Substitutions in a minibinder against a ParB family partition protein

The target is a ParB/RepB/Spo0J family partition protein from Flavobacteriales.

Target sequence: MAKAYRKRVLGRGLSAILSDDENNRFNNSDSSISFNEISVDSIDLNPFQPRTNFNKKDIDNLASSIKVLGLIQPITVKVDNDRYELISGERRLRAFKLLKINNIPAYVRKADDQASLEMALVENIQRKDLDPIEIAISYSRLIDELNISQEDMSKRVGKDRSTISNYIRLLRLDPIIQSGIRDSFISMGHGRTLINIDSKEKQLIIYEKILRSGLSVRQTEKIVKDLNQKKKKKEFSRNDGSFEKKIKILQKKYNLIIDLKLKNEKGHLSFKFDSISQLNKLIKKLDE

Starting minibinder: SNFNEEFYEALKEYSPELAEEFRRRFGTGPRKYSDEELEDILRMLMRFLDSRPDLSEREKKMIMHYHLAIMARFYSNISEVYARVLSQ

Here is the predicted structure of the unmutated complex.
């Protein structure tokens, strides 16, 4: 069982582009672009580029995500004699070196042919066997490689900007949840509801509930909506404490839950009641 | 709530024997587990899944994901811990 978890290094969608005869690519191709797994040791960094101060923890986190997810956006290199020069993906290259993985998936650019790169990337995105995470990675990659907006992407691939945004946002989810979408344990719709949760702990709690109880997207949306309403109520009810003692006295006096929301000398004082009898008593007291 | 209780109940849904092994090896009360102990908990789960040829690869992945999600609620470094186990 653990063997299946350990062998996945590369996303299936991108690797399928180069399904045939890797040994003869120089003989058979005028293409400016190829996709291969290349040796990490054959990749050089430009020594004159400013060194980015990479956080060691960030590289460790990325390496862990690669091991858990097996979801890897290819790096981009160009051919430099019998070696390669890194164009983009230094964090991923460092993560592969940390993991001691000998080969890394890469786009190898032999010429500056943007149109051929765009055609290859767009064609790959239109494959019907991609999972939602592979689509999200492909969209993110195309935007980065072409240096275009999501709106420009929308025009090029023939999809609504909102659809593209929804896919790309999936990449913000916890790696465990992304893997669940990829493996179809939950749907893209479930993923969209989870992205609106600002706490990874709460994302994971709800993910567990979806798995355990077989929750629909609508049921999940309701749970997330209720959490967000509680958060907004808590933010409104935050009190700087100057009236806290007085509010406690009123709560005890009326035997009601009383909330004060105060901001810039303006606010709301709300009373929660469980019966019309409680409401009538409160109204009577306020009329005095 | 505590991790020990929630993880025990989650394991019990799949195997009462596995849940009792967890309790015997890692205790029954609230406590903080070291990275090494978390690795051992994951190895226990992986060995259980390896011993179940009746489960499909999809089912095994789902069971692993379910338990990893529980662990991640209590330990912020679970992805790192799991990656370490997978690399051994």
């Amino acid at each position: 069982m653990a063997k299946a978890y350990r062998k996945r290094v590369l996303g299936r969608g991108l690797s399928a582009i180069l399904s045939d005869d890797e040994n003869n690519r120089f003989n058979n191709s005028d293409s400016s672009i190829s996709f291969n797994e290349i040796s990490v040791d054959s990749i050089d960094l430009n020594p004159f580029q400013p060194r980015t101060n990479f956080n060691k923890k960030d590289i460790d986190n990325l390496a862990s995500s690669i091991k858990v997810l097996g979801l890897i956006q290819p790096i981009t290199v160009k051919v430099d004699n019998d070696r390669y020069e890194l164009i983009s993906g230094e964090r991923r290259l460092r993560a592969f070196k940390l993991l001691k993985i000998n080969n890394i998936p890469a786009y190898v650019r032999k010429a500056d042919d943007q149109a051929s790169l765009e055609m290859a990337l767009v064609e790959n995105i239109q494959r019907k066997d991609l999972d939602p995470i592979e689509i999200a990675i492909s969209y993110s990659r195309l935007i980065d490689e072409l240096n275009i907006s999501q709106e420009d992407m929308s025009k090029r691939v023939g999809k609504d900007r909102s659809t593209i945004s929804n896919y790309i946002r999936l990449l913000r989810l916890d790696p465990i949840i992304q893997s669940g979408i990829r493996d179809s344990f939950i749907s893209m719709g479930h993923g969209r509801t989870l992205i609106n949760i600002d706490s990874k702990e709460k994302q994971l709690i709800i993910y567990e509930k979806i798995l355990r109880s077989g929750l629909s997207v609508r049921q999940t949306e309701k749970i997330v909506k209720d959490l967000n309403q509680k958060k907004k109520k808590k933010e409104f009810s935050r009190n700087d404490g100057s009236f806290e003692k007085k509010i406690k006295i009123l709560q005890k006096k009326y035997n009601l839950i009383i909330d004060l929301k105060l901001k810039n000398e303006k606010g709301h004082l709300s009373f929660k009641f469980d019966s019309i009898s409680q409401l009538n008593k409160l109204i009577k007291k306020l009329d005095e | 709530s505590n991790f020990n209780e929630e993880f025990y109940e989650a394991l019990k849904e799949y195997s009462p024997e596995l849940a009792e092994e967890f309790r015997r090896r890692f205790g029954t009360g609230p406590r903080k587990y070291s990275d090494e102990e978390l690795e051992d908990i994951l190895r226990m789960l992986m060995r259980f899944l390896d011993s179940r040829p009746d489960l499909s690869e999809r089912e095994k992945k789902m069971i692993m994901h379910y338990h990893l999600a529980i662990m991640a609620r209590f330990y912020s470094n679970i992805s790192e811990v799991y990656a370490r186990v997978l690399s051994q």

Every structure here is predicted, and each verdict on binding is computed from those models rather than measured.

Round 1 makes the binder substitutions A69H and A83Y. Predicted binding is far weaker. In the starting design, A69 on helix 4 rests against target Y207, and A83 on helix 5 against target S64 and K67. The variant cannot be placed reliably, suggesting that at least one site lacks room for a ring. The starting design remains the current lead.

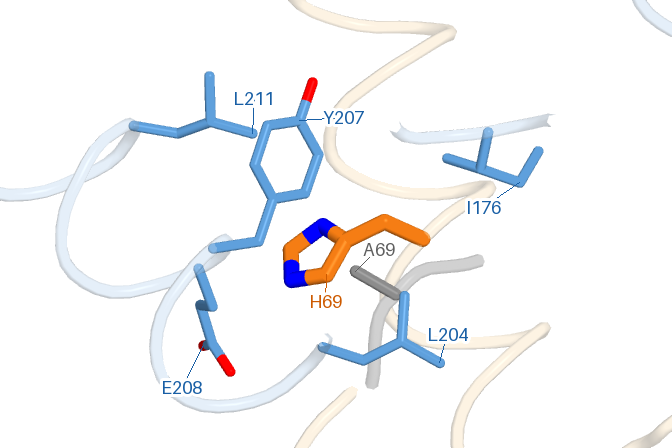
Binder A69H near target L204, Y207 and E208, with the old side chain gray, the new one orange and target residues blue. Each close-up shows one of several predicted models, with close polar atoms joined by dashes; only those that persist from model to model count as bonds in the text.

Round 2 combines K60L, A69I and R73Y on helix 4, and comes out behind in the prediction. Position 60 loses target M1, while I69 keeps target Y207 in a shifted pose. Y73 still touches target I205 but cannot replace arginine's salt bridge to target E208, a plausible part of the cost. None is kept.

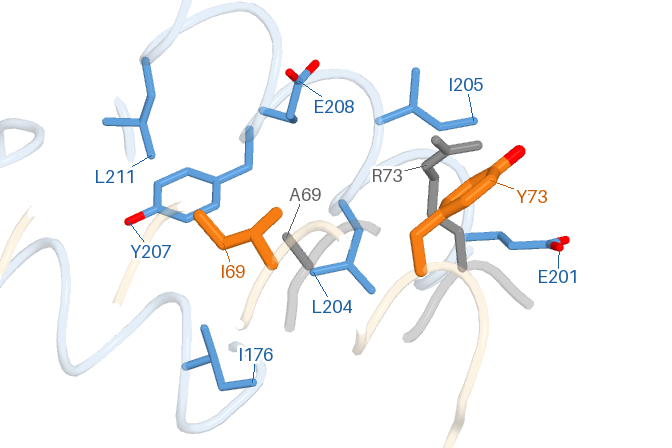
Binder R73Y and A69I beside target E201, I205, Y207 and E208.

Round 3 tries D50M and R58E. The modelled interface deteriorates sharply, leaving no dependable pose, and the pair is dropped. D50 on helix 3 and R58 on helix 4 ordinarily hydrogen-bond to the target backbone, the former at A2 and the latter at D183 and S184. Methionine is poorly suited to such bonding, and glutamate may be repelled by target D183.

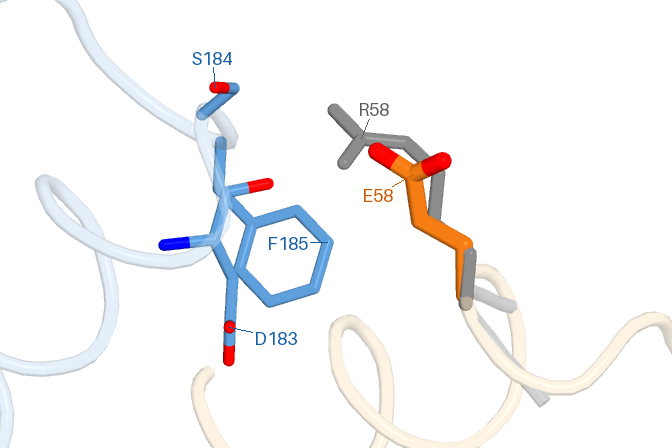
Binder R58E, overlaid on the earlier pose, beside target D183, S184 and F185.

Round 4 brings together R58E, M62E and Y82R, with a strongly negative predicted effect. In the current lead, which stays, R58 and M62 lie against target F185 and Y82 against target V68. The variant has no trustworthy placement, perhaps because it sets new charges against these hydrophobic side chains.

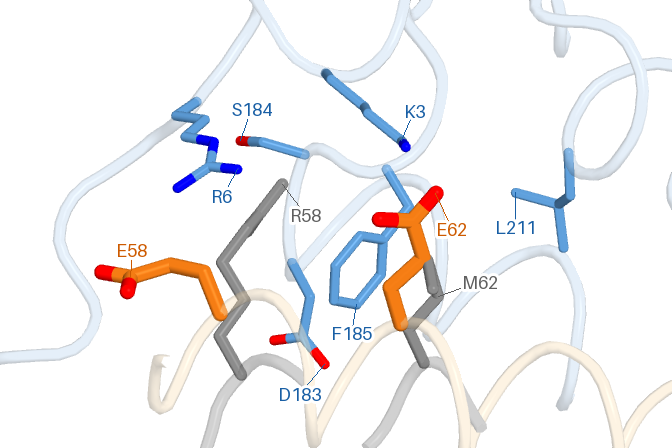
Binder R58E and M62E near target D183, F185 and L211.

Round 5 introduces M46F and D50I on helix 3 with K61Y on helix 4. Predicted binding is weaker. F46 settles against target A2, and Y61 retains target Y5 and F185 while adding hydrogen bonds to target R182 and D183. I50, however, gives up the aspartate's hold on target M1 and A2. That loss may outweigh the gains, though the effects cannot be separated. The set is discarded.

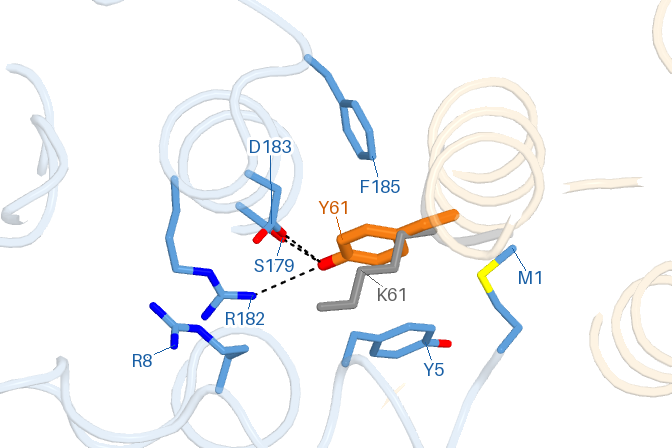
Binder K61Y among target Y5, R182, D183 and F185.

Round 6 tests A69Y and A72V, and falls far behind in the prediction. The original helix 4 alanines face target Y207 and L204, respectively, and their replacement leaves no credible pose. As in round 1, a ring at binder position 69 may crowd the target helix, but neither round tests it alone. Both alanines stay.

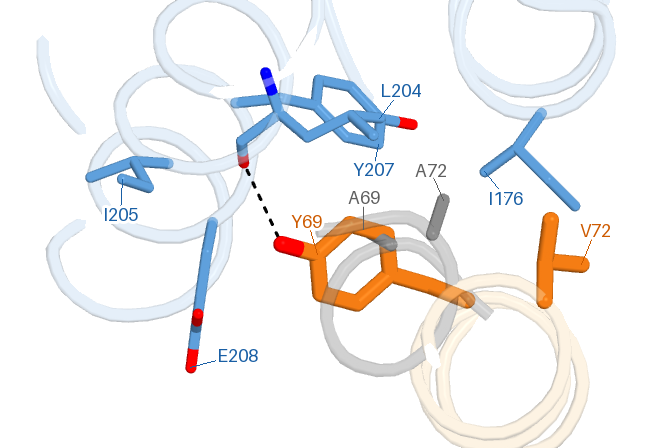
Binder A69Y and A72V opposite target L204, Y207 and E208.

Round 7 places E57W and R73W on helix 4. The modelled interface improves. Whereas E57 only grazes target M1, W57 lies against target R8 and D183. W73 keeps target I205 but forfeits the salt bridge to target E208. Nearby, binder K61 gains a hydrogen bond to target S179 as binder H65 loses its own. The broad ring at 57 may supply the benefit, although it is not tested alone. This variant becomes the current lead.

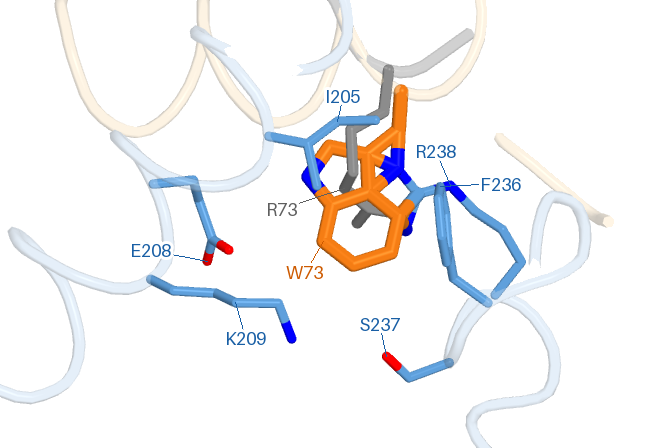
Binder R73W, with the old binder overlaid on the new pose, near target I205, E208 and F236.

Round 8 applies E6L, R58M and Y82L. Predicted binding is much weaker, so the current lead stands. L6 on helix 1 merely brushes target E208. M58 preserves contact with target F185 but loses the hydrogen bond to the backbone of target D183, and L82 keeps target V68 without reaching target I176. The pose moves, possibly because these anchors are loosened.

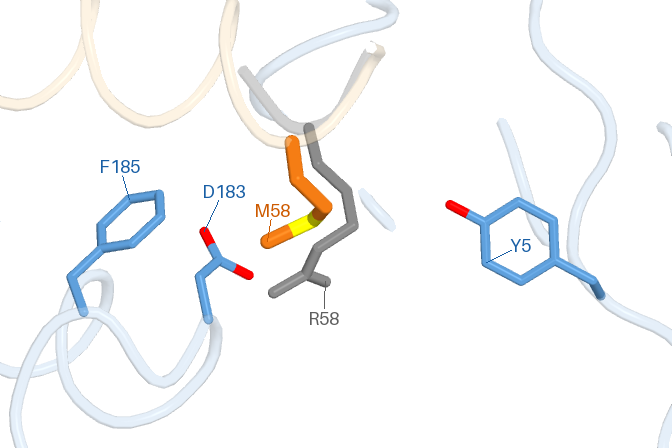
Binder R58M beside target Y5, D183 and F185.

Round 9 makes W73R, S76P and A83Q, and the predicted effect is negative. R73 recovers the salt bridge to target E208, but loop residue 76 loses target E201, and position 83 trades target S64 for K67. In the altered pose, binder W57 also leaves target R8 and D183. A stiffer loop or extra bulk at 83 could offset the restored charge pair. Nothing is carried forward.

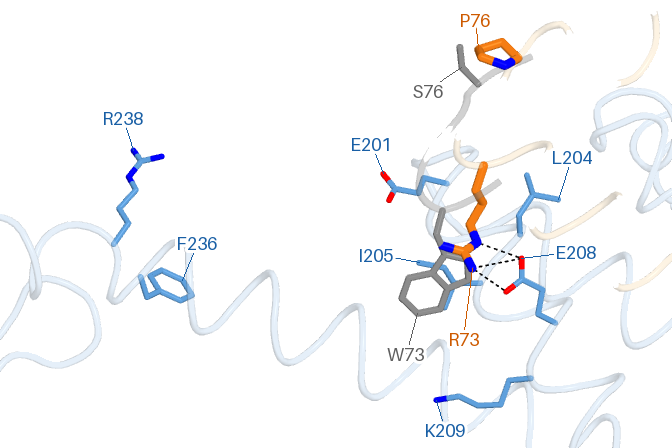
Binder W73R and S76P near target E201, I205 and E208.

Round 10 pairs H65N on helix 4 with S79L on helix 5. The modelled interface deteriorates greatly. In the current lead, H65 sits among target I176, S179 and F185 and hydrogen-bonds to target Y207, while S79 hydrogen-bonds to target D174. Disturbing both polar sites may be costly, but no reliable pose emerges to show what the replacements do. The current lead is unchanged.

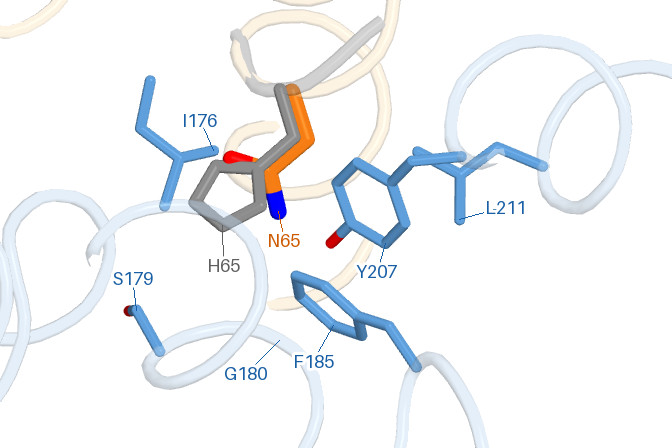
Binder H65N, overlaid on the earlier pose, among target I176, S179, F185 and Y207.

Round 11 combines H65N, W73R and S79L. Predicted binding is far stronger. In a shifted pose, N65 hydrogen-bonds to target S179, Y207 and the backbone of I176. L79 exchanges serine's hydrogen bond for a largely hydrophobic patch formed by target S65, V68, L69 and I176. R73 stretches along target E201, L204 and I205 and pairs with target E208.

Only W73R separates this variant from round 10, so arginine is decisive in this background. Since it does not suffice in round 9, the substitutions appear to depend on their company, perhaps because the salt bridge steadies a pose that suits N65 and L79. All three enter the current lead.

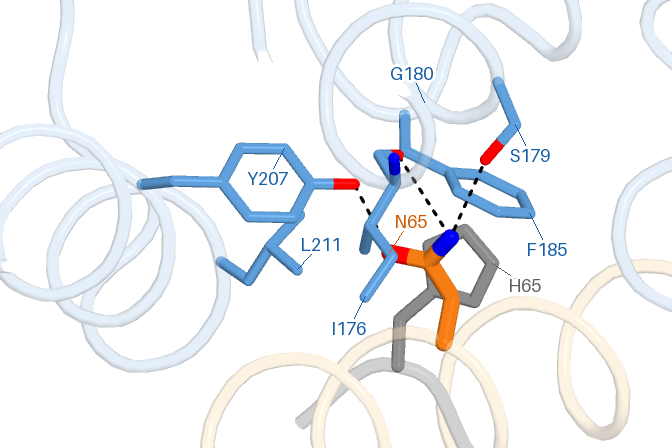
Binder H65N among target I176, S179, F185 and Y207.

Round 12 tries R58Q and L79M, leaving predicted binding about the same. M79 still covers target V68, L69 and I176, so another flexible hydrophobic side chain seems acceptable. Q58 loses the hydrogen bond to the backbone of target S184 and only skims target D183 and F185. The contacts do not explain why this costs so little. The current lead is retained.

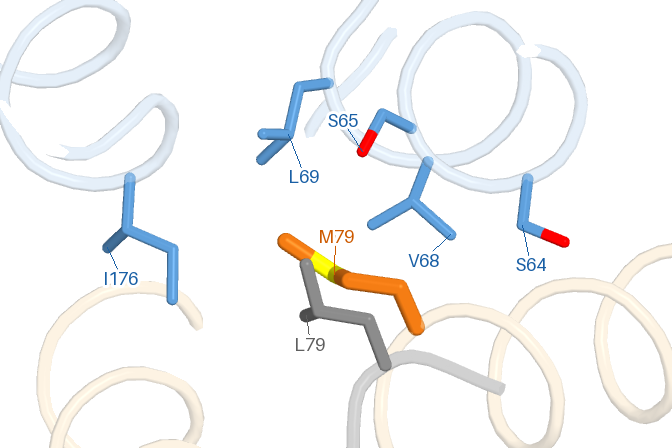
Binder L79M against target V68, L69 and I176.

Round 13 introduces N65S and A69V, and comes out roughly level in the prediction. Binder S65 touches target F185 but lacks asparagine's hydrogen bonds, suggesting that they are dispensable here. V69 meets target Y207 and E208 as alanine does, with a shift in pose that may accommodate the modest extra bulk. Neither is adopted.

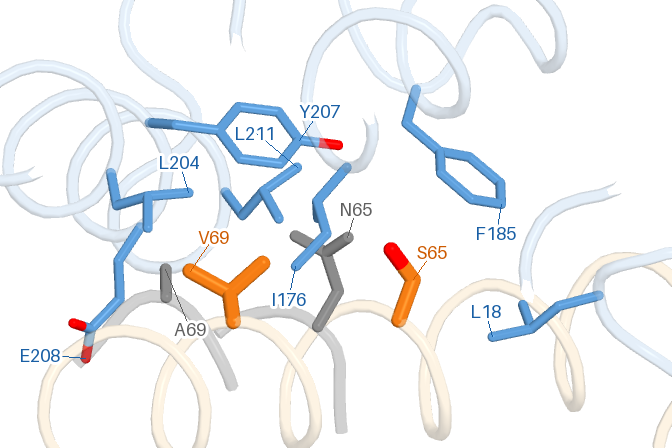
Binder N65S and A69V near target F185, Y207 and E208.

Round 14 tests R73E and E80V. The predicted effect is strongly negative, with no convincing pose. The substitutions remove the salt bridges from binder R73 to target E208 and from binder E80, on helix 5, to target K57. E73 would also face the acidic target E201 and E208, making repulsion a likely contributor. Both are dropped.

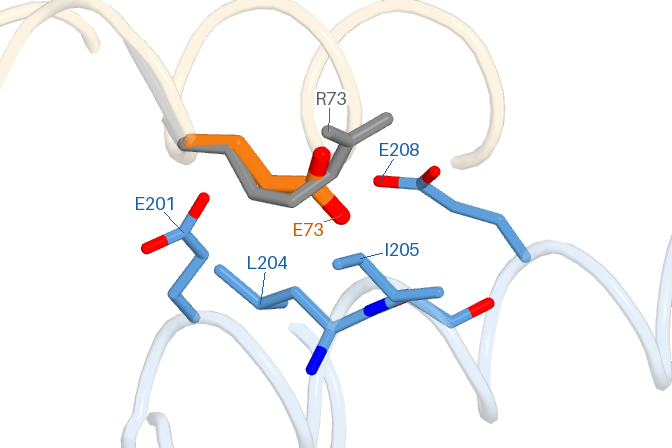
Binder R73E, overlaid on the earlier pose, beside target E201, L204, I205 and E208.

The best design overall is the round 11 variant, which differs from the start by E57W, H65N and S79L and comes out far ahead of it in the prediction.

Final sequence: SNFNEEFYEALKEYSPELAEEFRRRFGTGPRKYSDEELEDILRMLMRFLDSRPDLSWREKKMIMNYHLAIMARFYSNILEVYARVLSQ

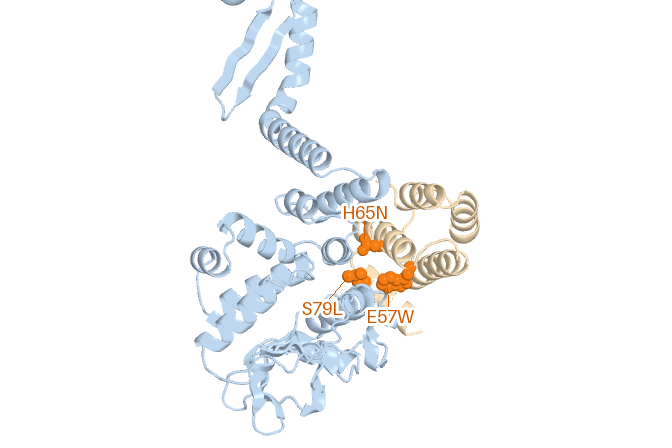
The whole final complex, with the target pale blue, the binder pale orange and side chains that differ from the start as orange spheres.

The predictions favor a binder that engages this target mainly through helices 4 and 5. On helix 4, they favor arginine at 73 opposite target E208, a compact polar residue at 65 near target F185 and Y207, and alanine or valine at 69. Binder R58 and M62 cover target F185, though glutamine at 58 is tolerated alongside M79, and binder Y66 lies across target E208, L211 and R212. W57 is retained but has no steady contact in the final model, so its value is uncertain.

On helix 5, the predictions favor leucine or methionine at 79 against target V68, L69 and I176, in company with R73. Binder E80 pairs with target K57, Y82 covers target V68, and a small A83 fits against target S64 and K67. Variants with acidic residues at binder positions 58, 62 or 73, or rings at 69 or 83, fare far worse in the models. Those choices look best avoided, although each is seen only alongside other substitutions.